# Nanobody variants against the Enterococcus TnpV protein

Target, TnpV: MNSQSIQLSNQKKYDQPLQDYGVIAKEYLKEKYLIQYTTLLTEGTLMEYLHELQTEAINQEMLLEEEMLQERSYPKTENPLVIEAHLKVIQSLAREQVITDLQIQIDNL

Starting nanobody (VHH), numbered sequentially: EVQLVESGGGLVQPGGSLRLSCAASGFTFRMYAMSWVRQAPGKGLEWVAVIKYDGSDKDYVDSVKGRFTISRDNAKKSLYLQMNSLRAEDTAVYYCARVFSPRYYRGRLGAFVRGQGTLVTVSS

Here is the predicted structure of the unmutated complex.
Amino acid sequence: MNSQSIQLSNQKKYDQPLQDYGVIAKEYLKEKYLIQYTTLLTEGTLMEYLHELQTEAINQEMLLEEEMLQERSYPKTENPLVIEAHLKVIQSLAREQVITDLQIQIDNL
Amino acid sequence: EVQLVESGGGLVQPGGSLRLSCAASGFTFRMYAMSWVRQAPGKGLEWVAVIKYDGSDKDYVDSVKGRFTISRDNAKKSLYLQMNSLRAEDTAVYYCARVFSPRYYRGRLGAFVRGQGTLVTVSS
């Protein structure tokens, strides 16, 4: 497998728009660490890094939500609105933790 | 595809030395803190050492301070652990790990990428 073929494949993989956590990571990196942001951009590795962080953040959220569901048992009810509200609280708590962890990862550059 | 491949484990006598290596690929290695964790037989995962992205800061669990040295080579996408004055209690499978958050020092190790491990056995 030649290096030009590998490089083109990786570049196309990371051409997709960032979503959610990737956008948060981009704005945080740009705002707080402009020199590092610009270095990654000129090296052509910025989008690869941001997509890596996005994927890791999504995986972390899923793991935290699963852990929190085990610790915070479902309400003893069959009311779907109460169950939905419980799940949204867990999602919100997991999201806050993941955003914090994402920012700390960037801070430790 | 993200890969971490550990090597350098083996059988060694107490007081001996080993150097573990970790080859990384499929991610922007130089942008991540990296860690060594270990699992002794029948035990949970224990954090051993961490190194910041540029090698400037290092930290260790108390039981290995002064004996182990973590290092990295970003050009080679490699992480290392020099283990000196080895003791029987250092017997474990050692894993190279990419750290998402340093707070995982407090036992939240399942939320990080790691390799298959390399076995270190310290025995008379």

All structures and binding effects described here were predicted by computation, not measured.

## V99I+S101P+R108Y

V99I+S101P+R108Y made predicted binding much stronger. The starting nanobody could not be placed reliably, but after these CDR3 changes P101 packed against target Q60 and D101, I99 grazed target Q105, and Y108 made no consistent contact. Proline may have stiffened the loop, although no change was tested alone. This variant became the template.

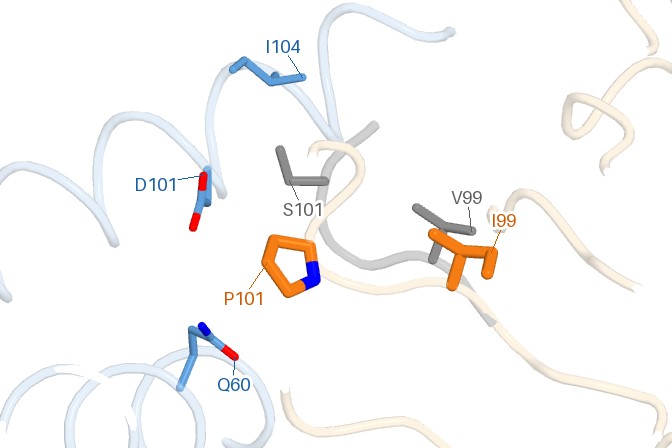
S101P and V99I are shown with old side chains in gray, new ones in orange, and target Q60, D101 and I104 in blue. In every panel, a dashed line is a polar contact in that particular model; some don't hold up in repeat predictions, and the text doesn't count them.

## K52R+P101S+Y105R

The modelled complex bearing K52R+P101S+Y105R was likely far looser than the template's. No dependable pose remained. Binder K52 had only brushed target N108 and Y105 had lacked a steady partner, so losing the proline against target Q60 and D101 was a plausible but unisolated cause.

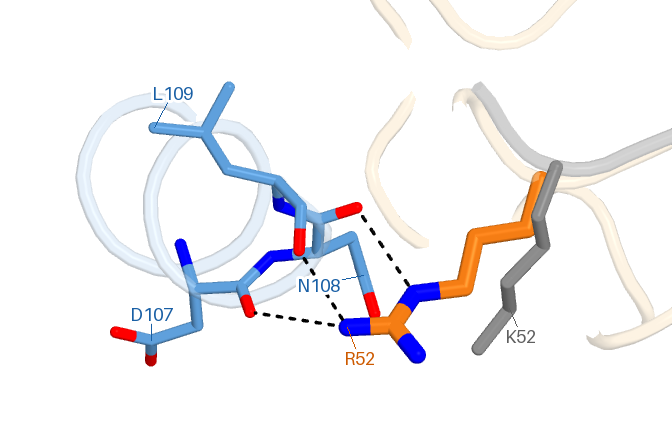
K52R is shown with target D107, N108 and L109.

## M31E

M31E greatly weakened predicted binding and left the pose uncertain. In CDR1, M31 had rested against target L40, Y49 and L109, its backbone hydrogen-bonded to target Q105. A charged carboxylate was probably costly to bury in this hydrophobic patch.

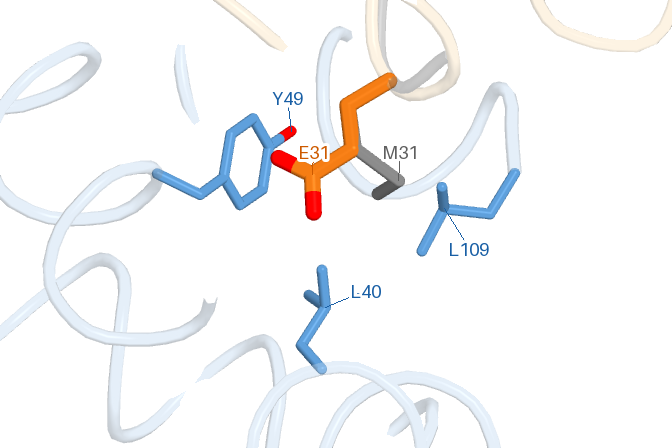
M31E is overlaid on the template pose beside target L40, Y49 and L109.

## K52T

K52T was a large loss for computed binding, with no reliable placement. K52, in CDR2, had made only marginal contact with target N108, so the contacts did not explain the result.

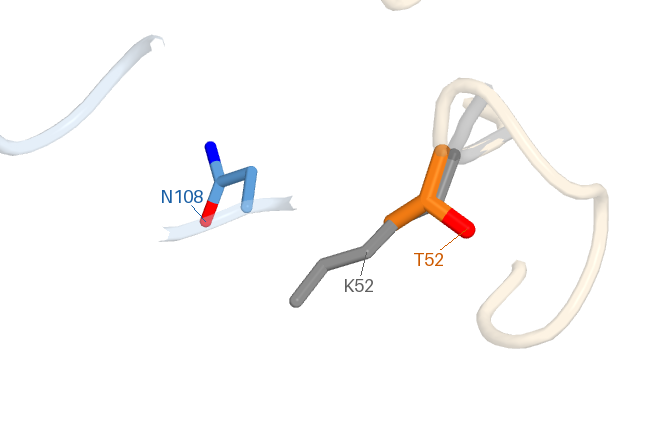
K52T is overlaid on the template pose beside target N108.

## P102L

P102L was predicted to render the binder far less potent at binding than the template. P102 had packed against target I104 and Q105, whereas the leucine variant found no settled pose. Since leucine is also nonpolar, proline's compact shape or backbone constraint probably mattered.

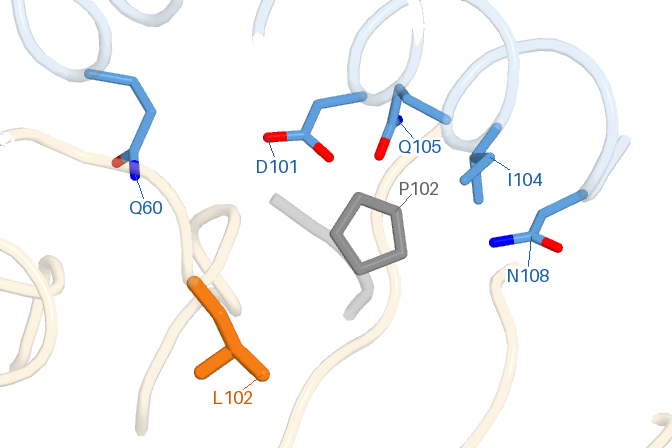
P102L is overlaid on the template pose near target D101, I104 and Q105.

## Y32W

The result for Y32W was greatly improved predicted binding. Y32 had packed against target Y49 and E52 and hydrogen-bonded to the latter. Tryptophan kept these interactions and also reached target L53, E56 and Q105, while binder F100 gained packing on target D101. The larger indole probably covered the helical surface better while still donating a hydrogen bond. The change joined the template.

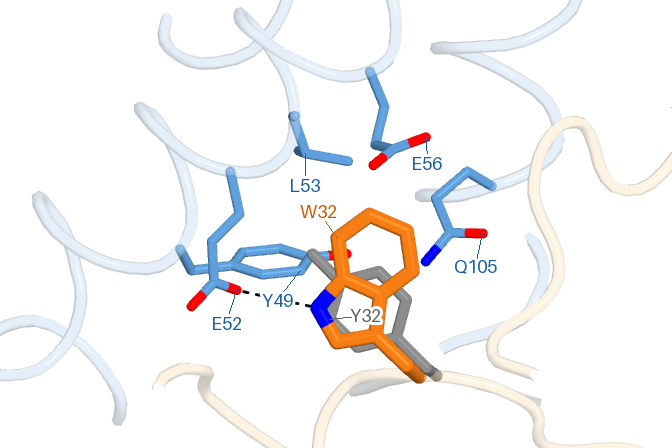
Y32W is shown with target Y49, E52, L53, E56 and Q105.

## F100R

F100R made predicted binding much weaker, leaving no trustworthy pose. F100, in CDR3, had lain against target E56, Q60, D101, L102 and Q105. Despite its acidic residues, this site appeared to favor aromatic packing over a positive charge.

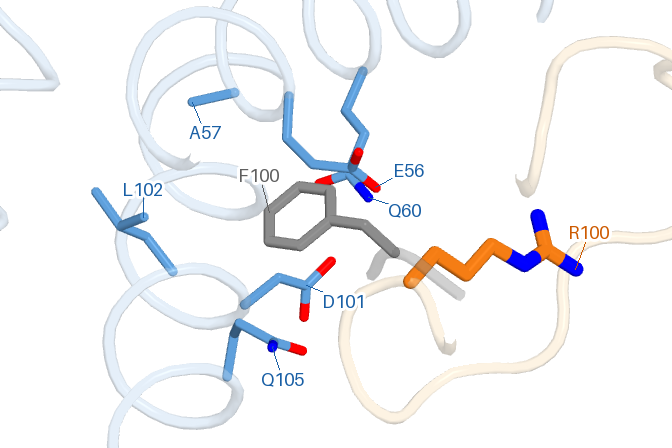
F100R is shown with target E56, Q60, D101, L102 and Q105.

## I99N+F100H+R103G

With I99N+F100H+R103G, the complex was expected to be far looser than the template's. N99 still grazed target Q105, but H100 engaged only target E56, through packing and a hydrogen bond. G103 lost the arginine's packing on target Q97 and D101 and its salt bridge to D101. The pose shifted, breaking the hydrogen bonds from binder M31 and Y53 to target Q105 and L109, respectively. Reduced packing at position 100 may have contributed.

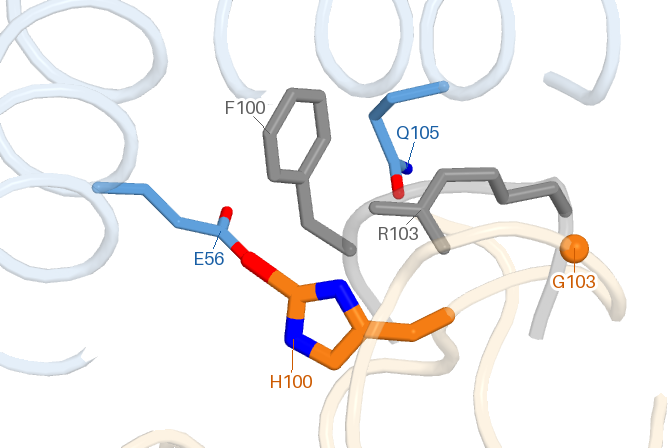
F100H and R103G are shown near target E56 and Q105, with the template overlaid on the new pose.

## F100L

F100L sharply weakened modelled binding, and the binder could not be positioned with confidence. Hydrophobicity alone seemed insufficient: leucine presumably could not span target E56, Q60, D101, L102 and Q105 as the flat phenyl ring had.

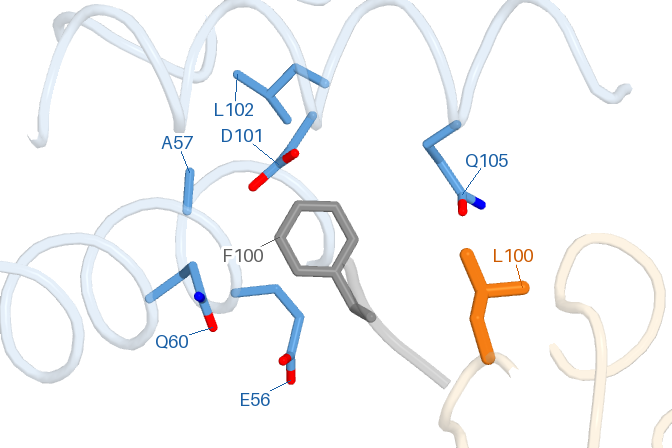
F100L is overlaid on the template pose near target E56, Q60, L102 and Q105.

## Y53Q

Y53Q was a gain for predicted binding. Y53, in CDR2, had packed against target N108 and L109 and hydrogen-bonded to the L109 backbone, whereas glutamine only skimmed those residues and target Q105. The lighter contacts did not account for the improvement. Y53Q was carried into the template.

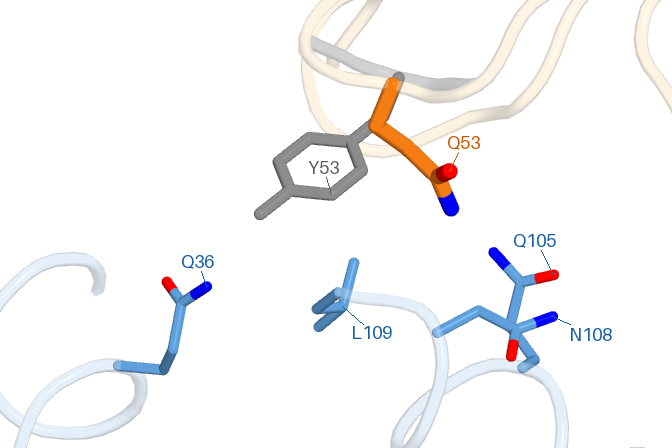
Y53Q is shown with target Q36, Q105, N108 and L109.

## K52H+R98Y+R103T

K52H+R98Y+R103T was computed to leave the binder far less potent at binding than the template, without a defined pose. The changes removed the salt bridges from R98 to target E56 and from R103 to target D101, along with the lysine near target N108. Lost charge complementarity may have contributed, but the individual effects were not separable.

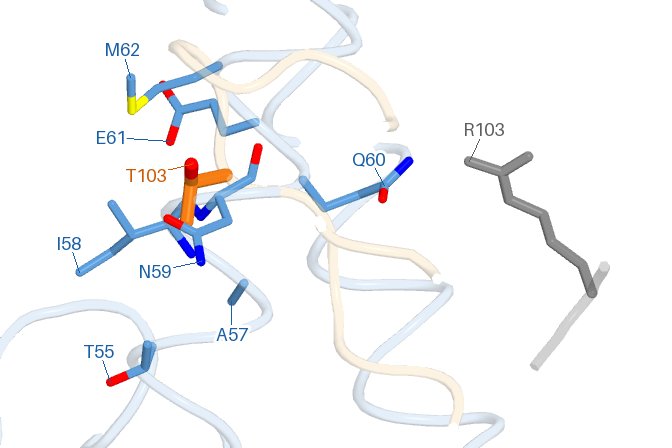
R103T is overlaid on the template pose, with target N59, Q60 and E61 among the residues drawn.

## W32Y+K52R+F100W

Overall, W32Y+K52R+F100W gave poorer predicted binding. Y32 kept the hydrogen bond to target E52 but packed only on target Y49. R52 and W100 hydrogen-bonded to the backbones of target N108 and E56, respectively, while position 100 lost target Q60 and binder A111 lost target L63. The new hydrogen bonds apparently did not offset the lost packing.

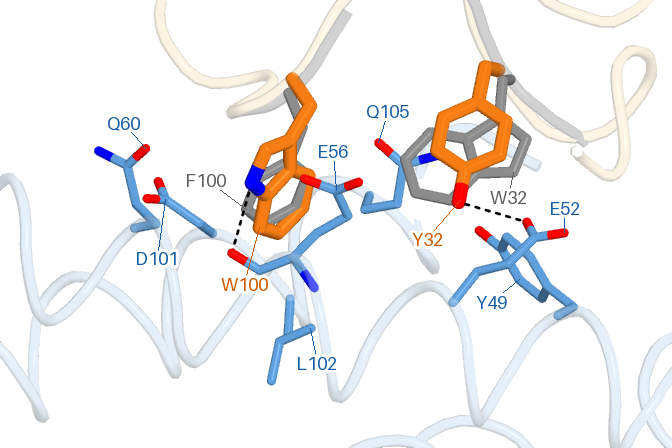
F100W and W32Y are shown with target Y49, E52, E56, Q60 and Q105.

## M31Y+W32Y+K52R

M31Y+W32Y+K52R made computed binding much weaker, and no reliable pose emerged. A rigid tyrosine may have fitted target L40, Y49 and L109 less well than flexible methionine. However, the variant also gave up the broad W32 packing and altered the sensitive K52.

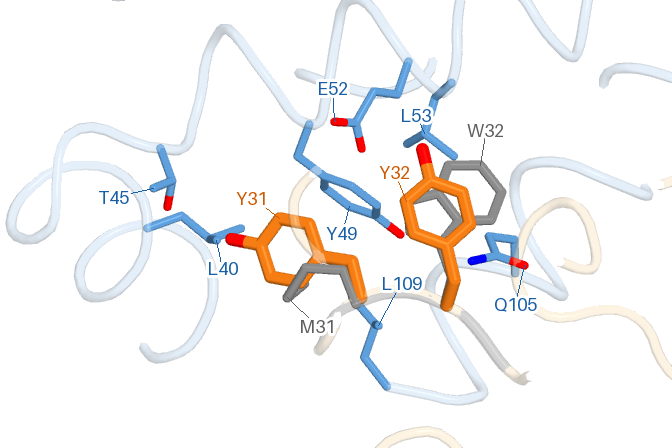
M31Y and W32Y are overlaid on the template pose near target L40, Y49, E52 and L109.

## Q53R+R98Y+Y108H

The predicted complex with Q53R+R98Y+Y108H was likely looser than the template's. R53 formed hydrogen bonds to target N108 and the backbones of target Q105 and I106, while H108 stayed without a steady partner. Y98 replaced the salt bridge to target E56 with a hydrogen bond and packing. Binder P102 and R103 lost packing on target D101, as did A111 on target L63. These losses may have outweighed the additions.

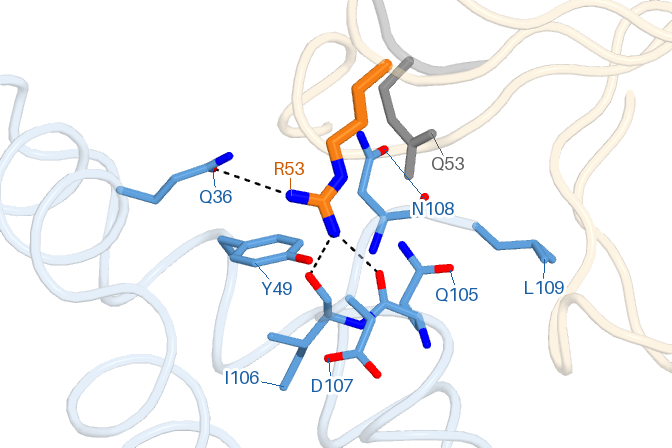
Q53R is shown with target Q105, I106 and N108.

## T28K+R30A+Y108W

T28K+R30A+Y108W severely weakened predicted binding and left placement unresolved. T28 had packed against target E48, Y49 and E52, hydrogen-bonding to E52 through both backbone and side chain, and R30 had formed a salt bridge with target E43. Because Y108 had no consistent contact, the CDR1 changes were the likelier cause.

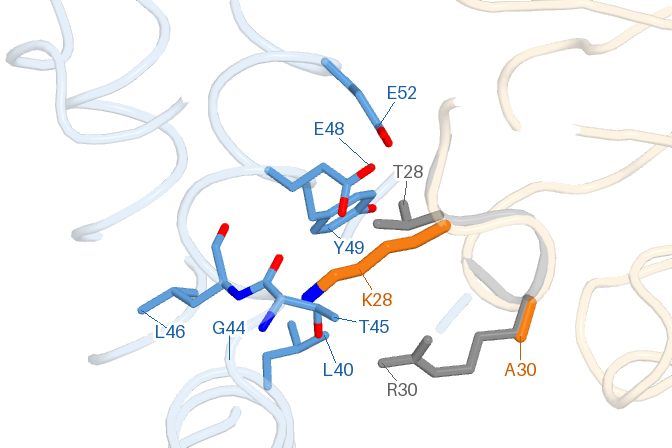
T28K and R30A are overlaid on the template pose near target E48, Y49 and E52.

## G26Y+R30Q+W32K

G26Y+R30Q+W32K was a major loss for modelled binding, yielding no credible pose. It added bulk where G26 had skirted target E48 and E52, removed the charge paired with target E43, and replaced the indole against target Y49 and L53 with lysine. Any of these could have disrupted CDR1.

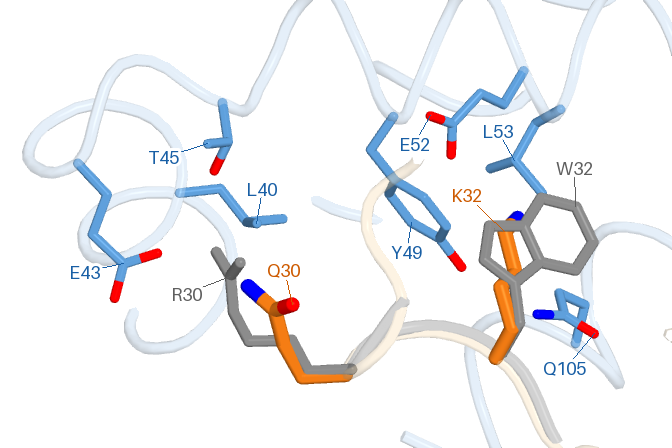
W32K and R30Q are overlaid on the template pose near target E43, Y49, E52 and L53.

## R103P

R103P was predicted to leave the binder about as potent at binding as the template. Proline lost the packing on target Q97 and D101 and the salt bridge to D101. Among other adjustments, binder P101, P102 and F112 gained packing on target I104, N108 and N59, respectively. The salt bridge therefore seemed dispensable or compensated. The template was kept.

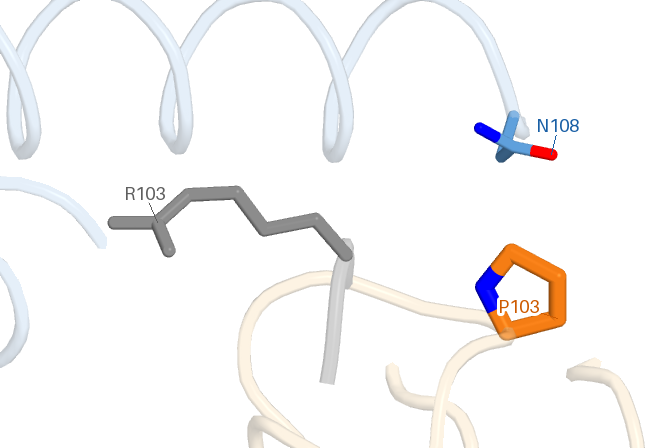
R103P is shown with target N108, with the template overlaid on the new pose.

## Y32W+Y53Q+V99I+S101P+R108Y

The best design carried these changes, had a confidently modelled interface, and was predicted to bind far better than the start.

Final sequence: EVQLVESGGGLVQPGGSLRLSCAASGFTFRMWAMSWVRQAPGKGLEWVAVIKQDGSDKDYVDSVKGRFTISRDNAKKSLYLQMNSLRAEDTAVYYCARIFPPRYYRGYLGAFVRGQGTLVTVSS

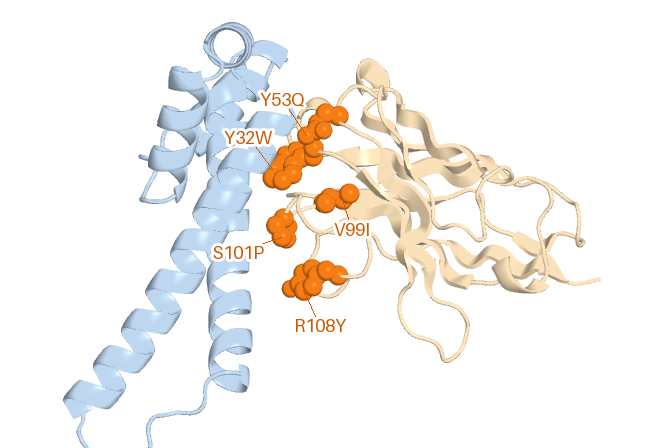
The whole final complex is shown with the target in pale blue, the binder in pale orange, and side chains differing from the start as orange spheres.

The predictions favored an interface carried by CDR1 and CDR3 on the target's helices. In CDR1, they favored a flexible, nonpolar methionine at 31 against target L40, Y49 and L109, and tryptophan at 32 for broad packing and a hydrogen bond to target E52. In CDR3, they favored phenylalanine at 100 followed by prolines at 101 and 102, although P101 was never tested alone. Binder T28, R30 and R98 supplied polar partners for target E52, E43 and E56, respectively, with support only from combined changes. In CDR2, lysine at 52 and glutamine at 53 were preferred despite their light contact.

The predictions disfavored a negative charge at 31, threonine at 52, arginine or leucine at 100, and leucine at 102, whereas position 103 tolerated proline. Variants that added hydrogen bonds while giving up central packing were predicted to bind less well.